# Editing a helical minibinder against single-stranded DNA-binding protein

The target was single-stranded DNA-binding protein, which coats and protects exposed DNA strands. The site considered here comprised a short helix, its neighboring strands and loops, and the flexible C-terminal tail.

Target sequence: MADINTATFTGRLGSDIELKCTQSGASVCSFSIAVERRKGKDEETATVDWIDCVAWRSTAEYLSTYYGKGRKIGVSGRLQTRIWEDKNGQKRKSVELIVESVTPCDSKRSDAAEQNVANIDHSDFEEIPGEDDLPF

Starting binder, 84 residues in three helices: SDEALAARLIRIIARHLRQILRENKDDPERAMAELRRSIVKSRAMHRQMAPPEVMERLDRALPYFEQQLLVLERREEARRAAAQ

Here is the predicted structure of the unmutated complex.
């Protein structure tokens, strides 16, 4: 049995979500959310932790459909680390949340979905409702 | 429009299901499990945000994909029986 690895955050998206595809056709997106810390008594603004997130497949497509810059979002999933070297030879560590579930936290709905529908690429789709010739 | 959004979401979901089949072509049992999981997940996620009319259209389309999974299961059972 693997170890427990789970994290849950709420925050606001720092940018619009760009849906990308791998060479094999899997959907992916990367984004960051601004997670505010509790403001201290003498602070005018809250400190923000930027949490890097990656979503795959249906989760990525869902996020690109409904979420955009500034939207409040709840995410949960597992943390994943990546070790890499910069051009100076120094080892760097990146930590990303691999998003497994999304919880809406904002009362505004549908506006981003309508805009994102206009941006969805049509070239990869087949006609599906009622189609009987699918291999499955 | 709600109609256009529903049509695009159905196409995206169908592409996803085909991707699962491609990724698991050598493991039909895993392919079937992943297809079921994906349909359940997609339905639950879209229910959170989709307008009611869009969700109604998705709810009509997704059982069709579930029936296609049953067809695949029956074909795999027949293939296994013939191999014995």

All structures and binding effects described here were computed, and none was measured experimentally. Each candidate was compared with the baseline, the best design up to that point. Edits always refer to the binder.

## The binder's helices and the target surface

The first candidate carried p.Gln48Tyr/p.Leu72Val, in helices 2 and 3. Neither original residue had assignable contacts, because the starting design could not be placed reliably on the target. The candidate was inferior by the score. It too lacked a dependable pose, leaving no structural explanation.

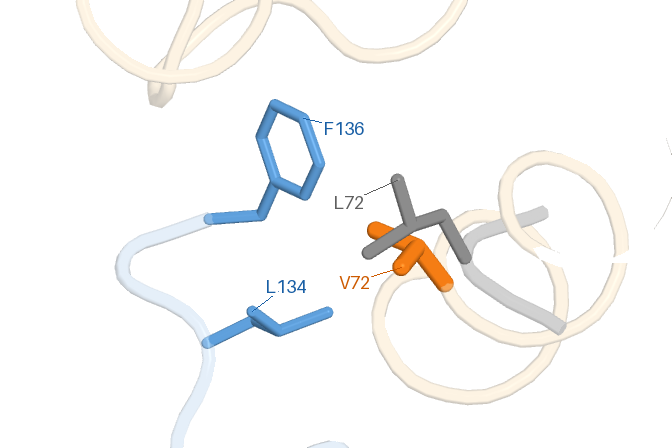
The p.Leu72Val edit near target Leu134 and Phe136, with the old side chain in gray, the new in orange and target residues in blue. Only one of the repeated predictions is pictured each time, with dashes for its possible hydrogen bonds; a bond that most other predictions lack is treated as absent in the text.

Next, p.Arg8Tyr/p.Pro51Gly changed helix 1 and a loop, again without known contacts. The modelled interface deteriorated and its placement remained uncertain. Glycine may have loosened a loop that proline had restrained.

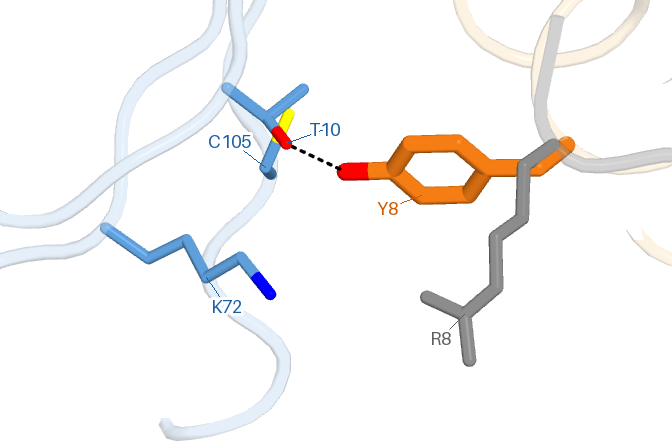
The p.Arg8Tyr edit with target Thr10, Lys72 and Cys105.

The edits p.Arg15Ala/p.Gln19Ser shortened two side chains one turn apart on helix 1 of the same unplaced design. The modelled interface improved, and this candidate became the baseline. A credible pose emerged, with Ser19 resting on target Gly25 and Ala15 grazing it. Smaller side chains probably let the helix approach the exposed backbone there, although the two contributions were not separated.

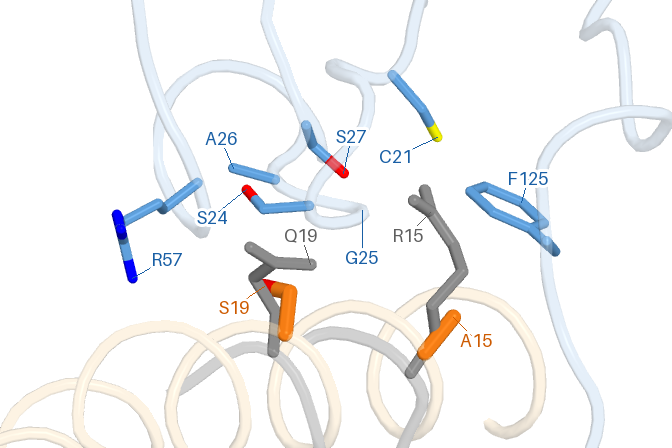
The p.Arg15Ala/p.Gln19Ser edits beside target Ser24, Gly25, Ala26 and Arg57.

## The target helix and the adjoining tail

In p.Leu5Met/p.Met45Tyr, the outgoing Leu5 had touched target Val117, while Met45 of helix 2 had lain against target Thr59, Tyr62 and Val102. This candidate was far inferior by the score. No reliable pose survived; a rigid ring may have fitted poorly where flexible methionine had settled, but either edit could have been responsible.

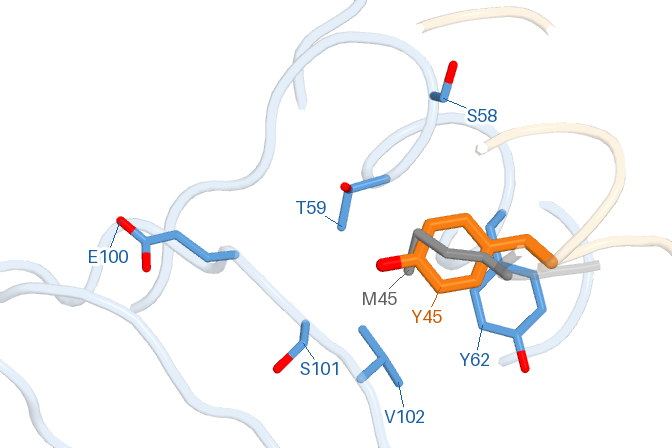
The p.Met45Tyr edit among target Thr59, Tyr62 and Val102.

The pair p.Arg18Trp/p.Ala50Asp replaced a helix 1 arginine with no consistent partner and a loop alanine that brushed target Tyr66 and Arg109. The modelled interface deteriorated sharply. The binder could no longer be placed, and the sparse original contacts did not explain why.

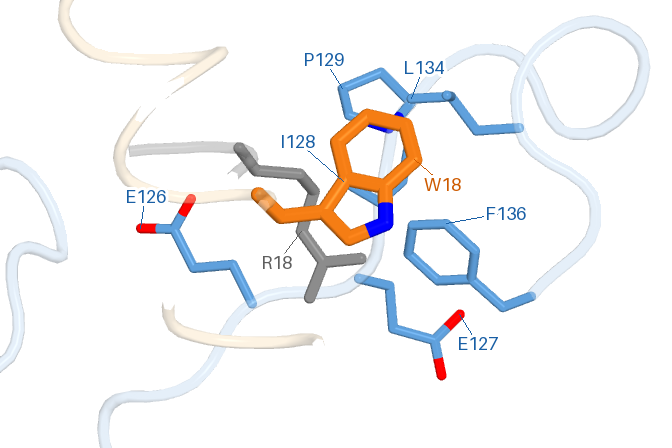
The p.Arg18Trp edit near target Ile128, Pro129 and Phe136.

Before p.Ile12Leu/p.Tyr64Arg, Ile12 of helix 1 had leaned on target Glu61, and Tyr64 of helix 3 had made no lasting contact. The pair was expected to hurt binding. The pose became uncertain, possibly because leucine branches farther from the backbone than isoleucine and fills the space differently.

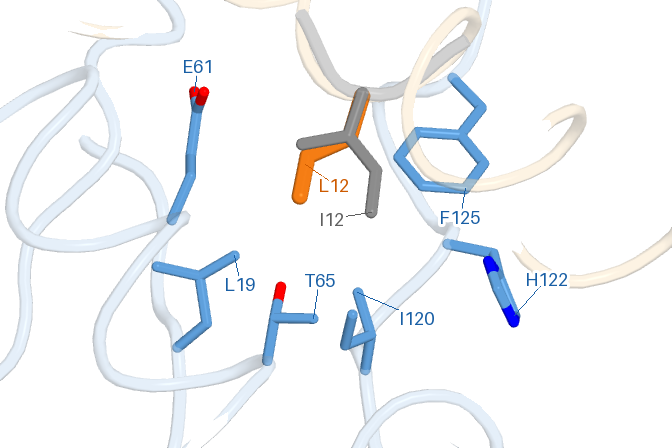
The p.Ile12Leu edit with target Leu19, Glu61 and Thr65.

The same leucine recurred in p.Arg8Leu/p.Ile12Leu, which also removed an arginine lying along target Val117 and Ile120. By the score, the result was much inferior. Again there was no dependable pose. The shared edit cast suspicion on Leu12, though it was never tested alone.

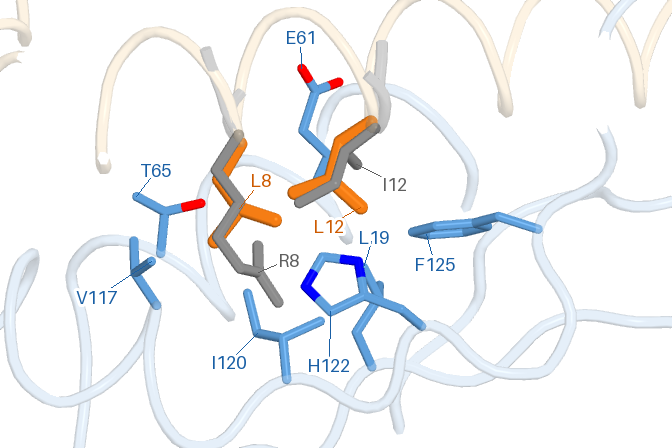
The p.Arg8Leu/p.Ile12Leu edits near target Leu19, Glu61, Val117 and Ile120.

## The strand edge and its surroundings

The single edit p.His16Asn replaced a helix 1 histidine that had rested against target Arg57. The modelled interface improved greatly, giving a new baseline. Asn16 kept that contact and hydrogen-bonded to both the backbone and side chain of target Ser27. Its compact amide, able to donate and accept hydrogen bonds, apparently suited the strand edge better than a ring. Elsewhere, binder Ile10, Arg18 and Ser19 gained contacts with target Phe125, Phe136 and Ala26, respectively.

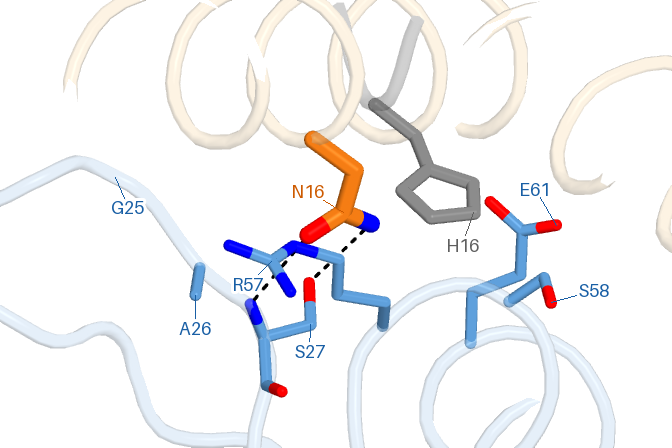
The p.His16Asn edit beside target Ser27, Arg57 and Glu61.

With p.Ile10Gln/p.Lys41His, the binder gave up an isoleucine touching target Phe125 and a helix 2 lysine hydrogen-bonded to target Thr59 and the Glu100 backbone. The score was essentially unchanged, and the baseline stayed. In a shifted pose, Gln10 found no stable partner, while His41 hydrogen-bonded to target Ser58 and contacted Thr59. These interactions may have offset the losses.

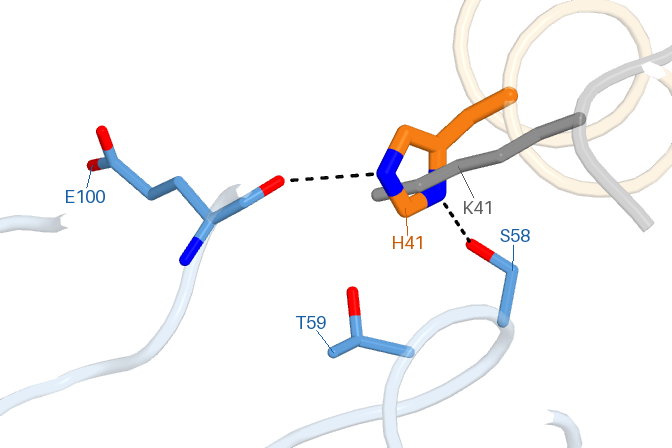
The p.Lys41His edit with target Ser58, Thr59 and Glu100.

In p.Ile20Glu/p.Arg60Ile, Ile20 of helix 1 had packed against target Arg57, and Arg60 of helix 3 had only skimmed target Phe125. The candidate proved inferior by the score. Glu20 formed a salt bridge with Arg57, but binder Ser19 lost its hydrogen bond to that arginine and bonded to target Ser24 instead; Ile60 had no regular partner. The new charge pair may merely have competed with an existing interaction.

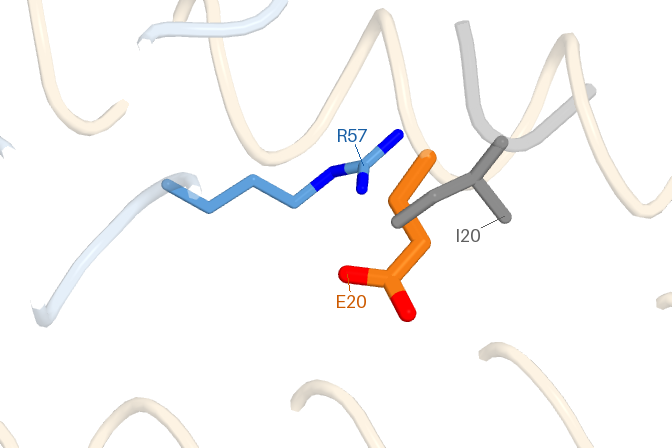
The p.Ile20Glu edit beside target Arg57.

The edits p.Ile12Phe/p.Arg18Tyr put aromatic rings where the baseline had contacted target Leu19 and Phe136, respectively. They were expected to hurt binding. Phe12 reached target Leu19, Glu61, His122 and Phe125, and Tyr18 met Pro129. However, the pose moved and binder Ile10, Ile13 and Leu35 lost contacts, suggesting that added bulk displaced useful packing.

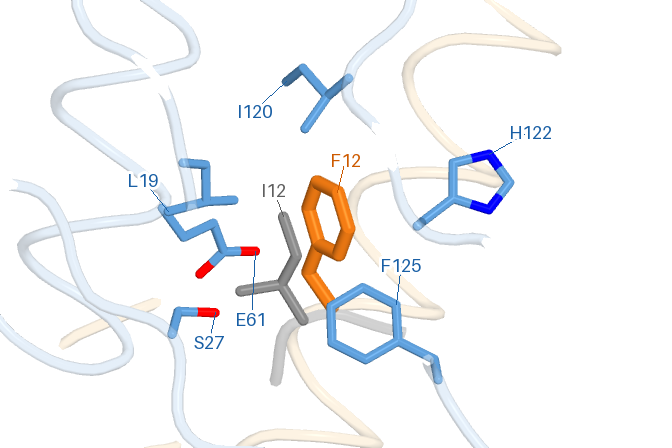
The p.Ile12Phe edit among target Leu19, Glu61, His122 and Phe125.

At the far end of helix 1, p.Arg22Gln replaced an arginine that had touched target Ser24 and hydrogen-bonded to its backbone. The modelled interface was about as good as before, and the edit was not retained. Gln22 preserved the packing without the hydrogen bond, which therefore seemed dispensable.

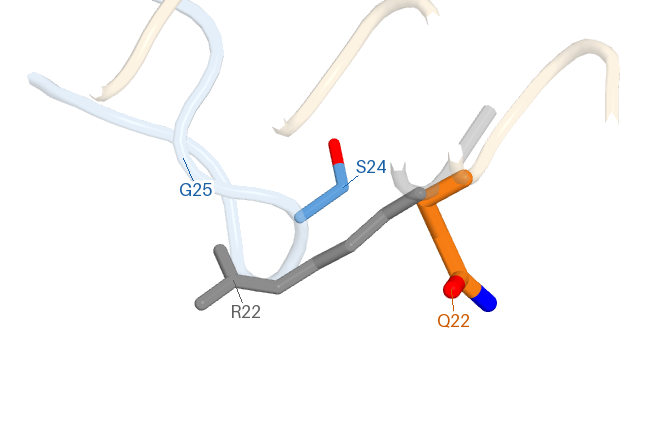
The p.Arg22Gln edit beside target Ser24 and Gly25.

## The acidic tail and the helix face

Near the start of helix 1, p.Ala7Asn enlarged a residue that had only grazed target Asp124. The modelled interface deteriorated severely. A reliable pose was no longer found, which so light a contact hardly explained; asparagine's weaker helix-forming tendency may have contributed.

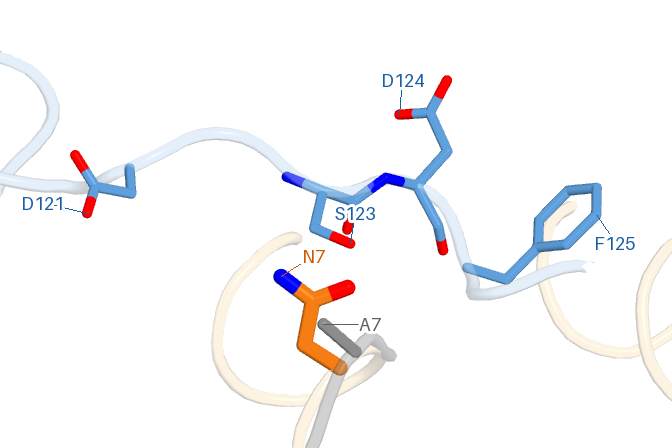
The p.Ala7Asn edit near target Asp124 and Phe125.

The edit p.Met45Trp revisited the methionine now lying on target Ser58, Thr59 and Tyr62. It was inferior by the score. Trp45 touched the same residues, but binder Lys41 lost its bond to the target Glu100 backbone, and binder Arg18 and Phe65 lost tail contacts. As with tyrosine earlier, a bulky ring seemed less accommodating than methionine.

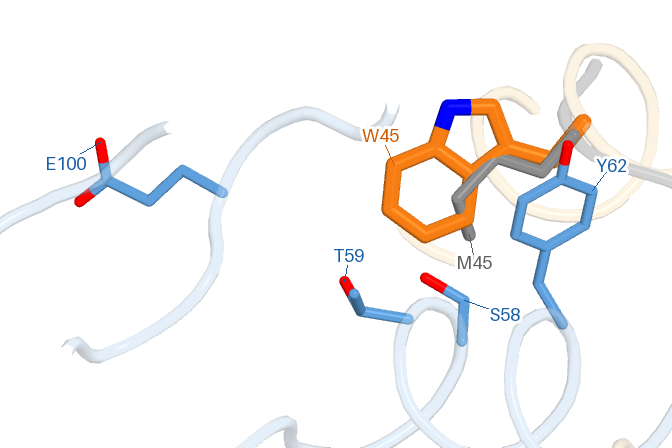
The p.Met45Trp edit against target Ser58, Thr59 and Tyr62.

In p.Glu3Arg/p.Tyr64Thr, the outgoing helix 1 glutamate had brushed target His122, and the tyrosine had by then come to rest on target Ile128. The pair was expected to help binding and was carried forward. Arg3 formed a salt bridge with target Glu127, whereas Thr64 had no persistent contact. The pose shifted, rearranging tail contacts and adding a hydrogen bond from binder Asn16 to target Glu61. Charge reversal plausibly suited the acidic tail, but neither edit was isolated.

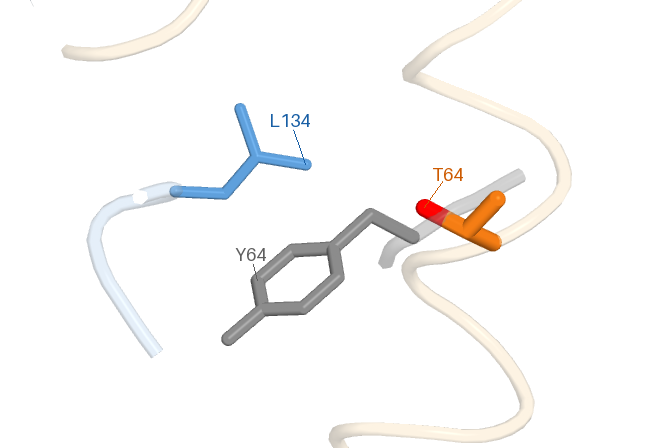
The p.Tyr64Thr edit near target Leu134.

The pair p.Ile13Tyr/p.His46Arg altered two neighbors of target Glu61: Ile13 of helix 1 had packed against it, and His46 of helix 2 had hydrogen-bonded to it and to target Tyr66. The candidate was far inferior by the score. It could not be placed with confidence, perhaps because the longer side chains crowded the target helix.

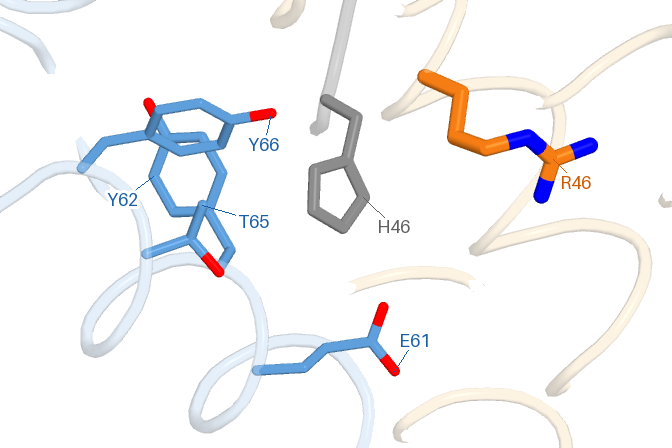
The p.His46Arg edit with target Glu61, Tyr62 and Tyr66.

## Polar contacts around target Arg57

The edits p.Asn16Ile/p.Lys41Ser removed side chains hydrogen-bonded to target Ser27 and Glu61, and to target Thr59 and Glu100, respectively. The modelled interface deteriorated. Ile16 still filled its site but had no polar group to offer, and Ser41 scarcely reached target Ser58. The pose shifted and binder Arg3 lost its salt bridge. The missing hydrogen bonds were a likely cause, though the cost could not be apportioned.

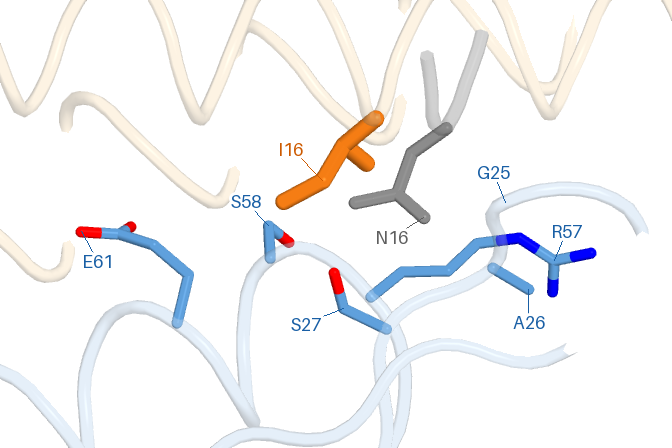
The p.Asn16Ile edit beside target Ser27, Arg57 and Glu61.

The reversion p.Ser19Gln replaced a serine that had nestled against target Ser24, Gly25 and Ala26 and hydrogen-bonded to Arg57. It was expected to hurt binding greatly. Gln19 kept those partners, yet binder Asn16 lost its packing on target Ser27, and binder Arg22 and Glu23 lost interactions with target Ser24. The longer side chain probably held the helix away from the strand.

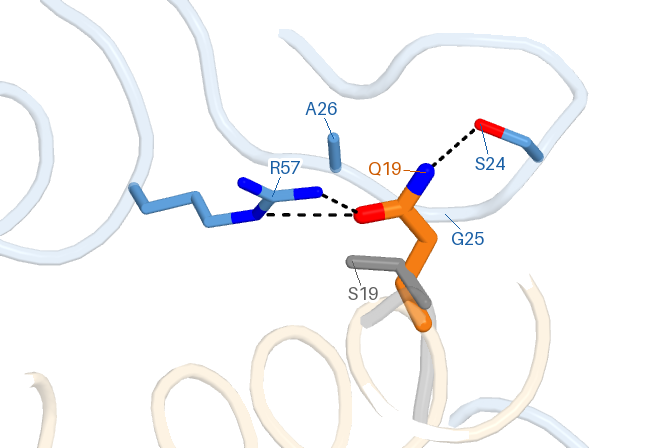
The p.Ser19Gln edit with target Ser24, Gly25, Ala26 and Arg57.

## What the target favored

The best design carried p.Glu3Arg/p.Arg15Ala/p.His16Asn/p.Gln19Ser/p.Tyr64Thr. It was far superior to the start by the score, with a confidently predicted interface.

Final binder sequence: SDRALAARLIRIIAANLRSILRENKDDPERAMAELRRSIVKSRAMHRQMAPPEVMERLDRALPTFEQQLLVLERREEARRAAAQ

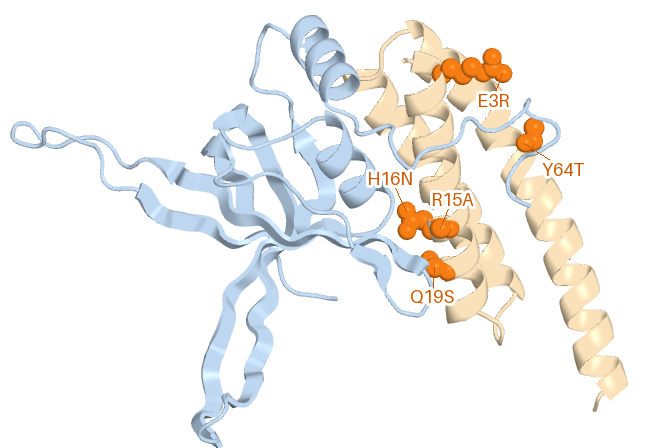
The final complex, with the target in pale blue, the binder in pale orange and side chains differing from the start as orange spheres.

The predictions favored a close approach of helix 1 to target residues 24–27. The clearest preferences were for a small serine at binder position 19 and a hydrogen-bonding asparagine at 16; alanine at 15 accompanied them. Against the target helix, the favored binder had flexible Met45, aliphatic Ile13 and hydrogen-bonding His46, with Ile12 on nearby target Leu19. Position 41 appeared to suit a polar side chain long enough to reach target Ser58 or Thr59.

Along the tail, the predictions favored a small Ala7 and, less certainly, a positive residue at binder position 3. Binder Phe65, Leu69 and Leu72 supplied a hydrophobic surface for target Phe136, although their individual importance was not established.

The models argued against glutamine at binder position 19, asparagine at 7 and bulky rings at 45, and more tentatively against replacing Ile12 or adding an acid at 20. New contacts were generally a poor bargain when they came with the loss of those made by neighboring residues.